# Fitting a helical minibinder to a glycolipid-binding domain

How can a small binder cover aromatic rings while also accommodating the acidic and basic side chains around them? That was the problem at this site on a glycolipid-binding domain-containing protein from Pseudomonadota. All structures and binding changes here were computed, not measured.

Target: MQTVASILWRRLDAPGHDACRLERNASAWQLDGAAVFRHESGRIAQLHYRVRCDLHWHTQWGMVRGWLGDSAIELSIARDAHGHWKLNDEAVPDLSHCVDLDLGFTPATNLLQLRRLSLSVGEAADAPAAWVDLDGGGVLSELMQRYERRSESEYAYVAKRFDYEAVLKVTGDGFVSDYPRLWVAET

Starting binder: SVASYLIYRLYKAFRFFLKHAKLGTPEAKRNLAYMVRKFEQLKAEGYGGTKAFKKLERVMRKLVRASQ

This is the structural model for those sequences.
Amino acid sequence: MQTVASILWRRLDAPGHDACRLERNASAWQLDGAAVFRHESGRIAQLHYRVRCDLHWHTQWGMVRGWLGDSAIELSIARDAHGHWKLNDEAVPDLSHCVDLDLGFTPATNLLQLRRLSLSVGEAADAPAAWVDLDGGGVLSELMQRYERRSESEYAYVAKRFDYEAVLKVTGDGFVSDYPRLWVAET
Amino acid sequence: SVASYLIYRLYKAFRFFLKHAKLGTPEAKRNLAYMVRKFEQLKAEGYGGTKAFKKLERVMRKLVRASQ
């Protein structure tokens, strides 16, 4: 794998940092990153994550390894050629319409979604994602999301389940650089 | 809104604490104090009157009483 881009984030709602590389080879794209932060429960998290997509940005697999307080985190996520999802080798039903993996504890995976959607300015699209929730003990469930590209570097973003909406700013490579009140890129 | 999301996450953290935490340990006391501090920060930012925040406050009060 060859590194295409990298980024460093600071959490805005708690102490924490996250760093990620975007990597590529002849057949795949990959995110490789790590997050350290204080969870809102007061527990410290140390997590390594990796997400692989094909050349069309369709998720093939993801992993999260590390710990949150006293709990070990070890998640293996797979999406097969028919769009069926597994978490730790157990099938997760009703996610076949989701192409993207969303790791809720990091802003890194939004890049995969935005690259897949390839929106022109003024275009909008839904992006239902298979969403990882650490607070649910490592469950995978649907998160309906919607993006509208407002400019070269800005997307209106809505996640209705969480009553969250904001304008996200992105880098030239497509990493989120400003995730209002949650993360900001550092130079 | 971002505030609604932050309230939701903190509510889940209090619920997790109620279900799983051993309340007498030094770590449990520190984590509870941290969550109460996050609650007070949201209140100071002006979110104390919302329905979601009042629900959060009730769970927080229950947990603080149970830990005494």

The 68-residue binder laid its first helix along the target from Phe162 and Tyr164, past Glu40, to Arg43. Its second helix also met the target's Glu40 loop. This binder served as the first lead.

## F16A

Binder Phe16, in the first helix, rested against target Arg43. With alanine there, predicted binding stayed about level. Ala16 made no lasting contact, suggesting that the phenyl ring had contributed little. The edit was not kept.

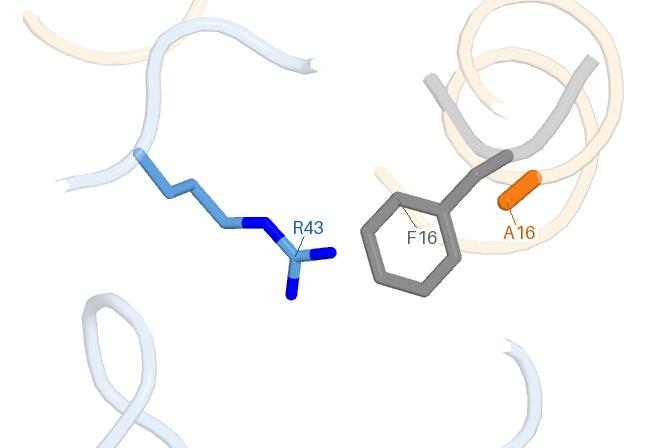
F16A beside target Arg43, with the old side chain gray, the new one orange and the target blue. Each close-up shows one of several predicted models, with close polar atoms joined by dashes; only those that persist from model to model count as bonds in the text.

## F16W

The same ring beside target Arg43 was next enlarged to tryptophan. This pushed predicted binding upward, and the design became the current lead. Trp16 still lay against Arg43, where its broader indole may have better suited the flat, cationic guanidinium group.

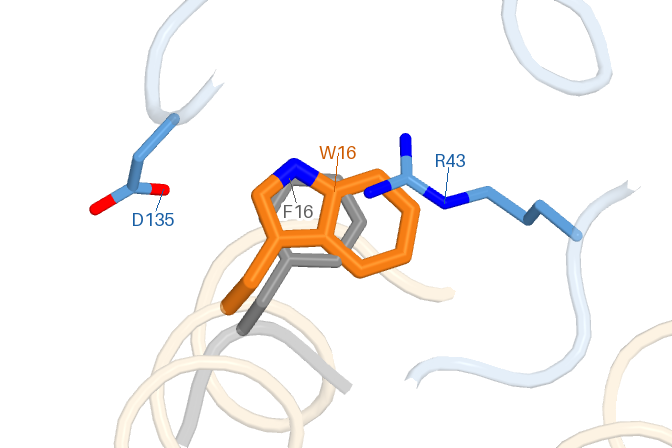
F16W with target Arg43 and Asp135.

## Y8L, R9T, L10D and K12R

In the first helix, binder Tyr8 touched target Phe162 and Leu10 grazed Glu40. Binder Arg9 formed salt bridges with target Asp13 and Glu40, as Lys12 did with Asp133. The four edits were expected to make binding far weaker and were discarded. No reliable bound arrangement emerged. Removing a positive charge and adding a negative one near target carboxylates may have contributed.

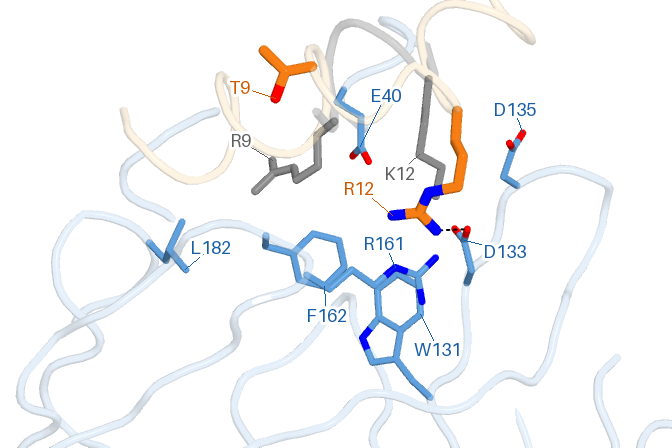
K12R and R9T with target residues including Glu40, Asp133 and Asp135.

## V2K, Y8L, L10V and K12G

Binder Val2 nestled against target Tyr164 and Arg181, while Tyr8, Leu10 and Lys12 faced target Phe162, Glu40 and Asp133. When all four changed, computed binding fell sharply, so the current lead stood. Binder Lys2 lost Tyr164, and the salt bridges from binder positions 12 and 45 disappeared. Lysine beside the positive Arg181 was one plausible cost.

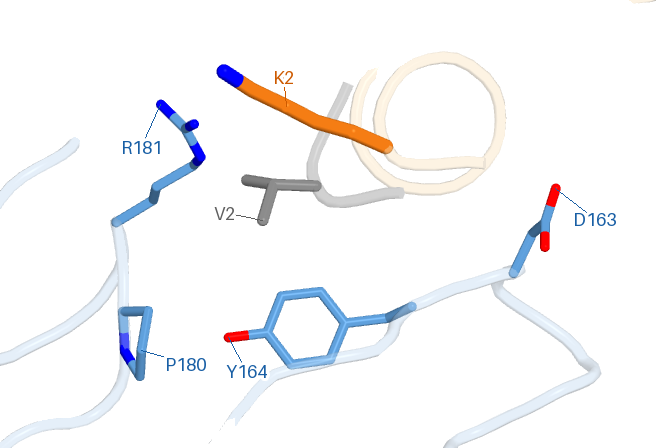
V2K with target Tyr164, Pro180 and Arg181.

## A52K

Binder Ala52, in the third helix, had no stable target partner. Lysine moved predicted binding essentially nowhere and was not retained. It only brushed target Asp163, probably too loosely for the opposite charges to matter.

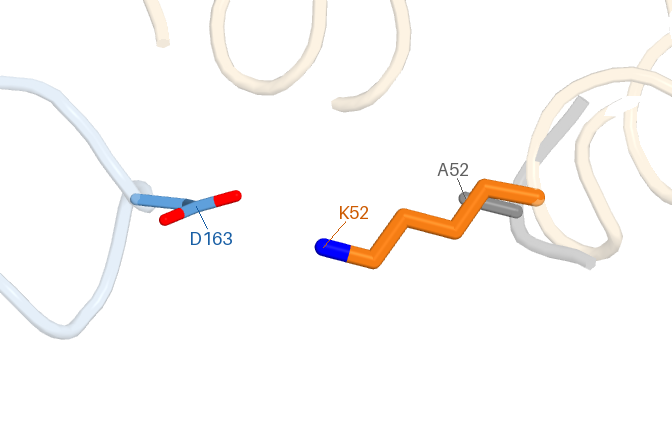
A52K near target Asp163.

## L63A

Binder Leu63, in the same helix, also lacked a lasting target contact. Trimming it to alanine was predicted to tighten binding, and this design became the current lead. Ala63 gained no partner, so the contacts did not explain the improvement.

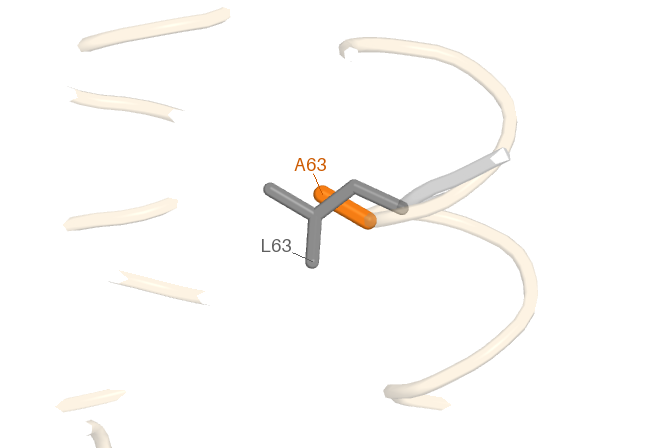
L63A, with no target residue close enough to show.

## K19R

Binder Lys19, in the first helix, did not engage the target. With arginine there, modelled binding stayed put, and the edit was dropped. Arg19 likewise found no partner, which probably made the exchange of cations immaterial.

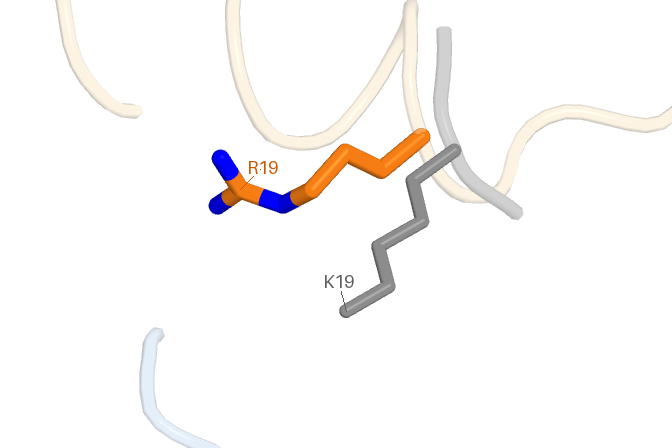
K19R, with no target residue within drawing range.

## L6A, A13S, N31Q and Y47D

Binder Leu6 met target Asp13, Ala13 met Glu40 and Ser41, Asn31 met Gly42, and Tyr47 skimmed Arg181. Together, the edits left predicted binding about where it was and were not adopted. Binder Ser13 hydrogen-bonded to the backbone of target Ser41, perhaps offsetting looser contacts at the other three positions.

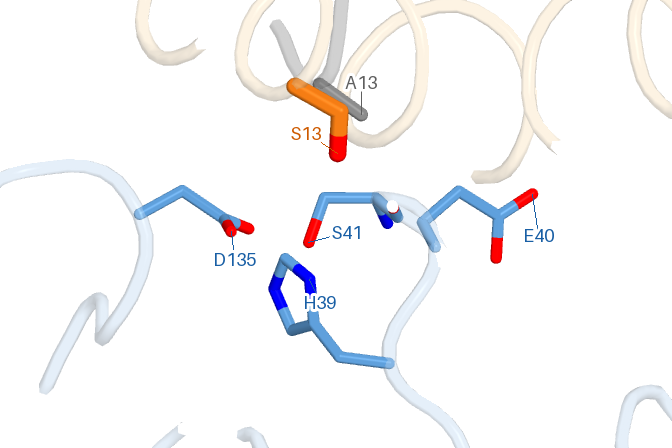
A13S with target His39, Glu40 and Ser41.

## S1A, V2E, L6V and E27D

Binder Ser1 shared a backbone hydrogen bond with target Asp163, Val2 touched Tyr164 and Arg181, Leu6 touched Asp13, and Glu27 sat near Asp70. These edits were expected to weaken binding greatly, and the current lead remained. The backbone bond and the contact from position 6 to Asp13 vanished, while binder Asp27 still faced a like charge. Binder Glu2 kept its neighbours, but partly burying a carboxylate may have been costly.

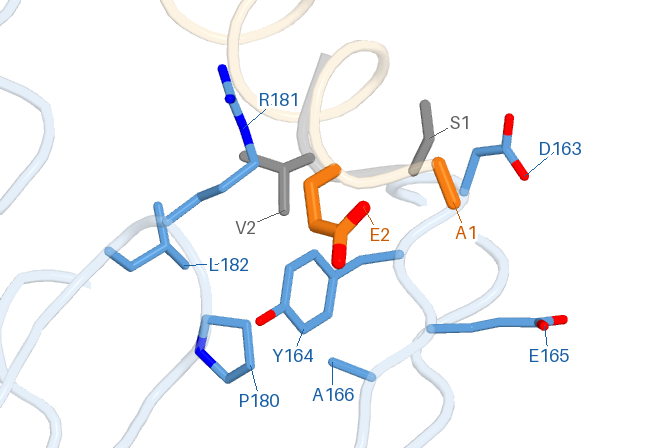
V2E and S1A with target residues including Asp163, Tyr164 and Arg181.

## R9K, H20F, K38R and M60R

Binder Arg9 paired with target Glu40, and binder Lys38, in the second helix, hydrogen-bonded to the backbone of target Asp13. Binder His20 and Met60 had no lasting partners. With all four edits, predicted binding went up, making this the current lead.

Binder Lys9 now formed a salt bridge with Asp13, despite lying near target Arg11. Binder Arg38 kept the backbone bond and paired with Glu40, while Phe20 and Arg60 stayed off the interface. Engaging both acids may have outweighed the lost bridge from binder Lys12 to target Asp133, though no edit could be credited alone.

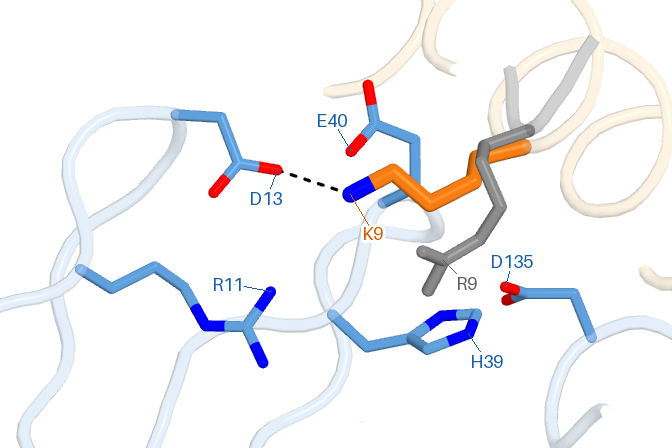
R9K with target Arg11, Asp13, Glu40 and Asp135.

## K12E

Binder Lys12 leaned on target Asp135. Reversing its charge pushed computed binding neither way, so lysine stayed. Glu12 lay against target Asp135 and Gly136, suggesting that charge mattered little here.

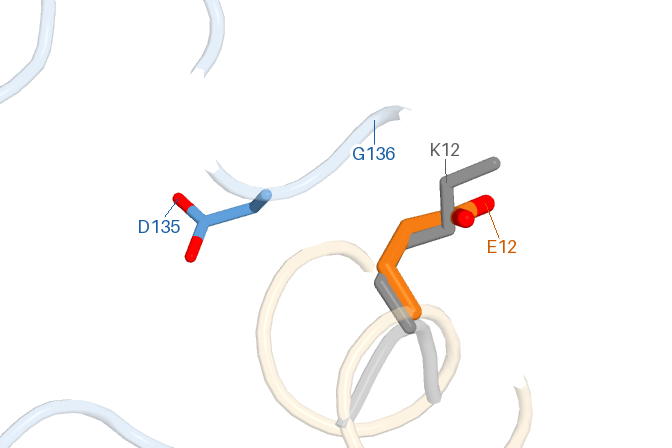
K12E with target Asp135 and Gly136.

## S1A, V2K, K12A and Y34Q

Binder Ser1 bonded to the target backbone at Phe162 and Asp163, Val2 touched Tyr164, Arg181 and Leu182, and Lys12 touched Asp135. Binder Tyr34 covered target Arg38, Glu40 and Gly42. The edits were predicted to make binding much weaker and were set aside. Both backbone bonds disappeared, binder Lys2 lost Tyr164 and Leu182, and Gln34 lost Glu40. A loosened binder N-terminus was a likely contributor.

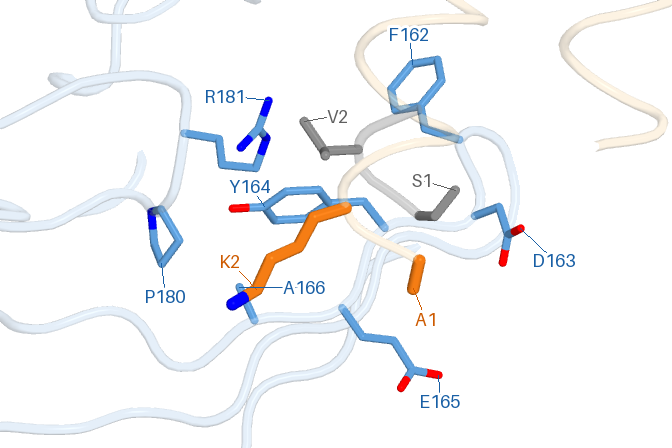
V2K and S1A with target residues including Asp163, Tyr164 and Arg181.

## Y8W, L10R, N31S and R38Y

Binder Tyr8 touched target Phe162 and hydrogen-bonded to Asp133. Binder Leu10 and Asn31 bordered the Glu40 loop, and binder Arg38 linked Asp13 and Glu40. When these four changed, modelled binding dropped steeply, leaving the current lead in place. Binder Trp8 lost the Asp133 bond, and Tyr38 lost both polar links. New bonds from binder Arg10 and Ser31 to the target backbone apparently could not compensate.

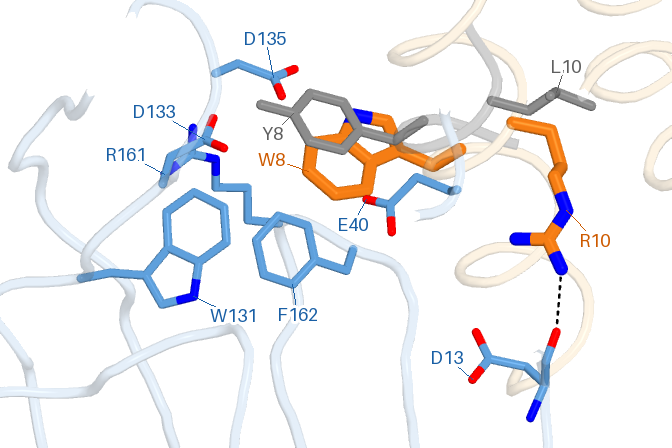
Y8W and L10R with target residues including Asp13, Asp133 and Phe162.

## R38Q

This edit singled out binder Arg38, which held the target's Asp13 backbone and Glu40 carboxylate. Glutamine pushed predicted binding downward and was not kept. Shorter and uncharged, it merely grazed Asp13, supporting a role for arginine's reach and charge.

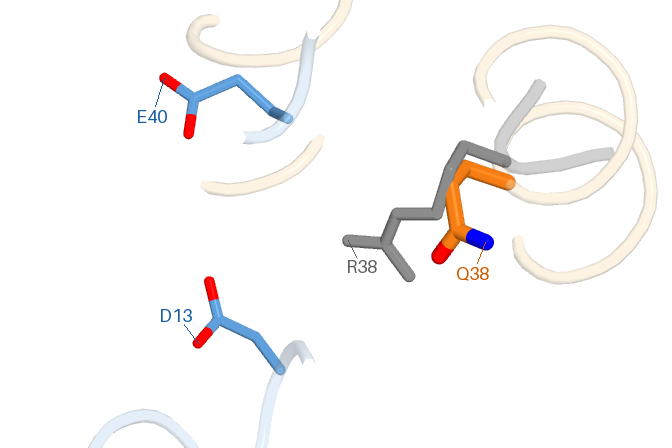
R38Q with target Asp13 and Glu40.

## W16Y

Binder Trp16 lay across target Ser41 and Arg43. Tyrosine was expected to make binding far weaker, so tryptophan stayed. Tyr16 hydrogen-bonded to Arg43 but lost Ser41, and the salt bridge from binder Arg38 disappeared. Since phenylalanine and alanine had performed alike, the benefit here may have depended on the indole's breadth rather than aromaticity alone.

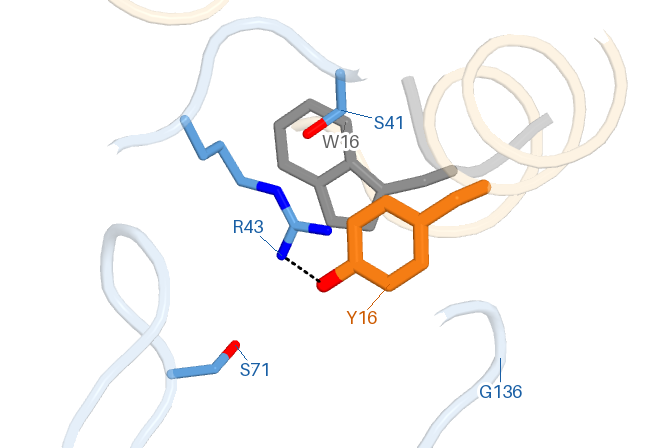
W16Y with target Ser41 and Arg43.

## The binder with R9K, F16W, H20F, K38R, M60R and L63A

The best design carried these six edits and was predicted to bind far better than the start, through a confidently modelled interface.

Final binder: SVASYLIYKLYKAFRWFLKFAKLGTPEAKRNLAYMVRRFEQLKAEGYGGTKAFKKLERVRRKAVRASQ

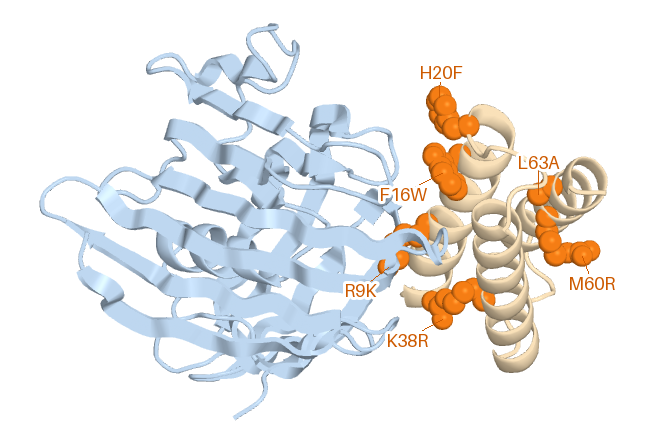
The final complex, with the target pale blue, the binder pale orange and the changed side chains as orange spheres.

## What this target wanted

The predictions most directly favored tryptophan at binder position 16, against target Ser41 and Arg43, and arginine at binder position 38, spanning target Asp13 and Glu40. Tyrosine and glutamine, respectively, were substitutions to avoid.

Less certainly, because the evidence came from grouped edits, they favored a binder N-terminus bonded to the target backbone, a compact nonpolar Val2, Tyr8 between target Phe162 and Asp133, and a cation at position 9 facing the acidic loops. Every design that put a charge at binder position 2 or replaced Tyr8 was predicted to bind far worse, whereas positions 12, 19 and 52 tolerated the single edits tried.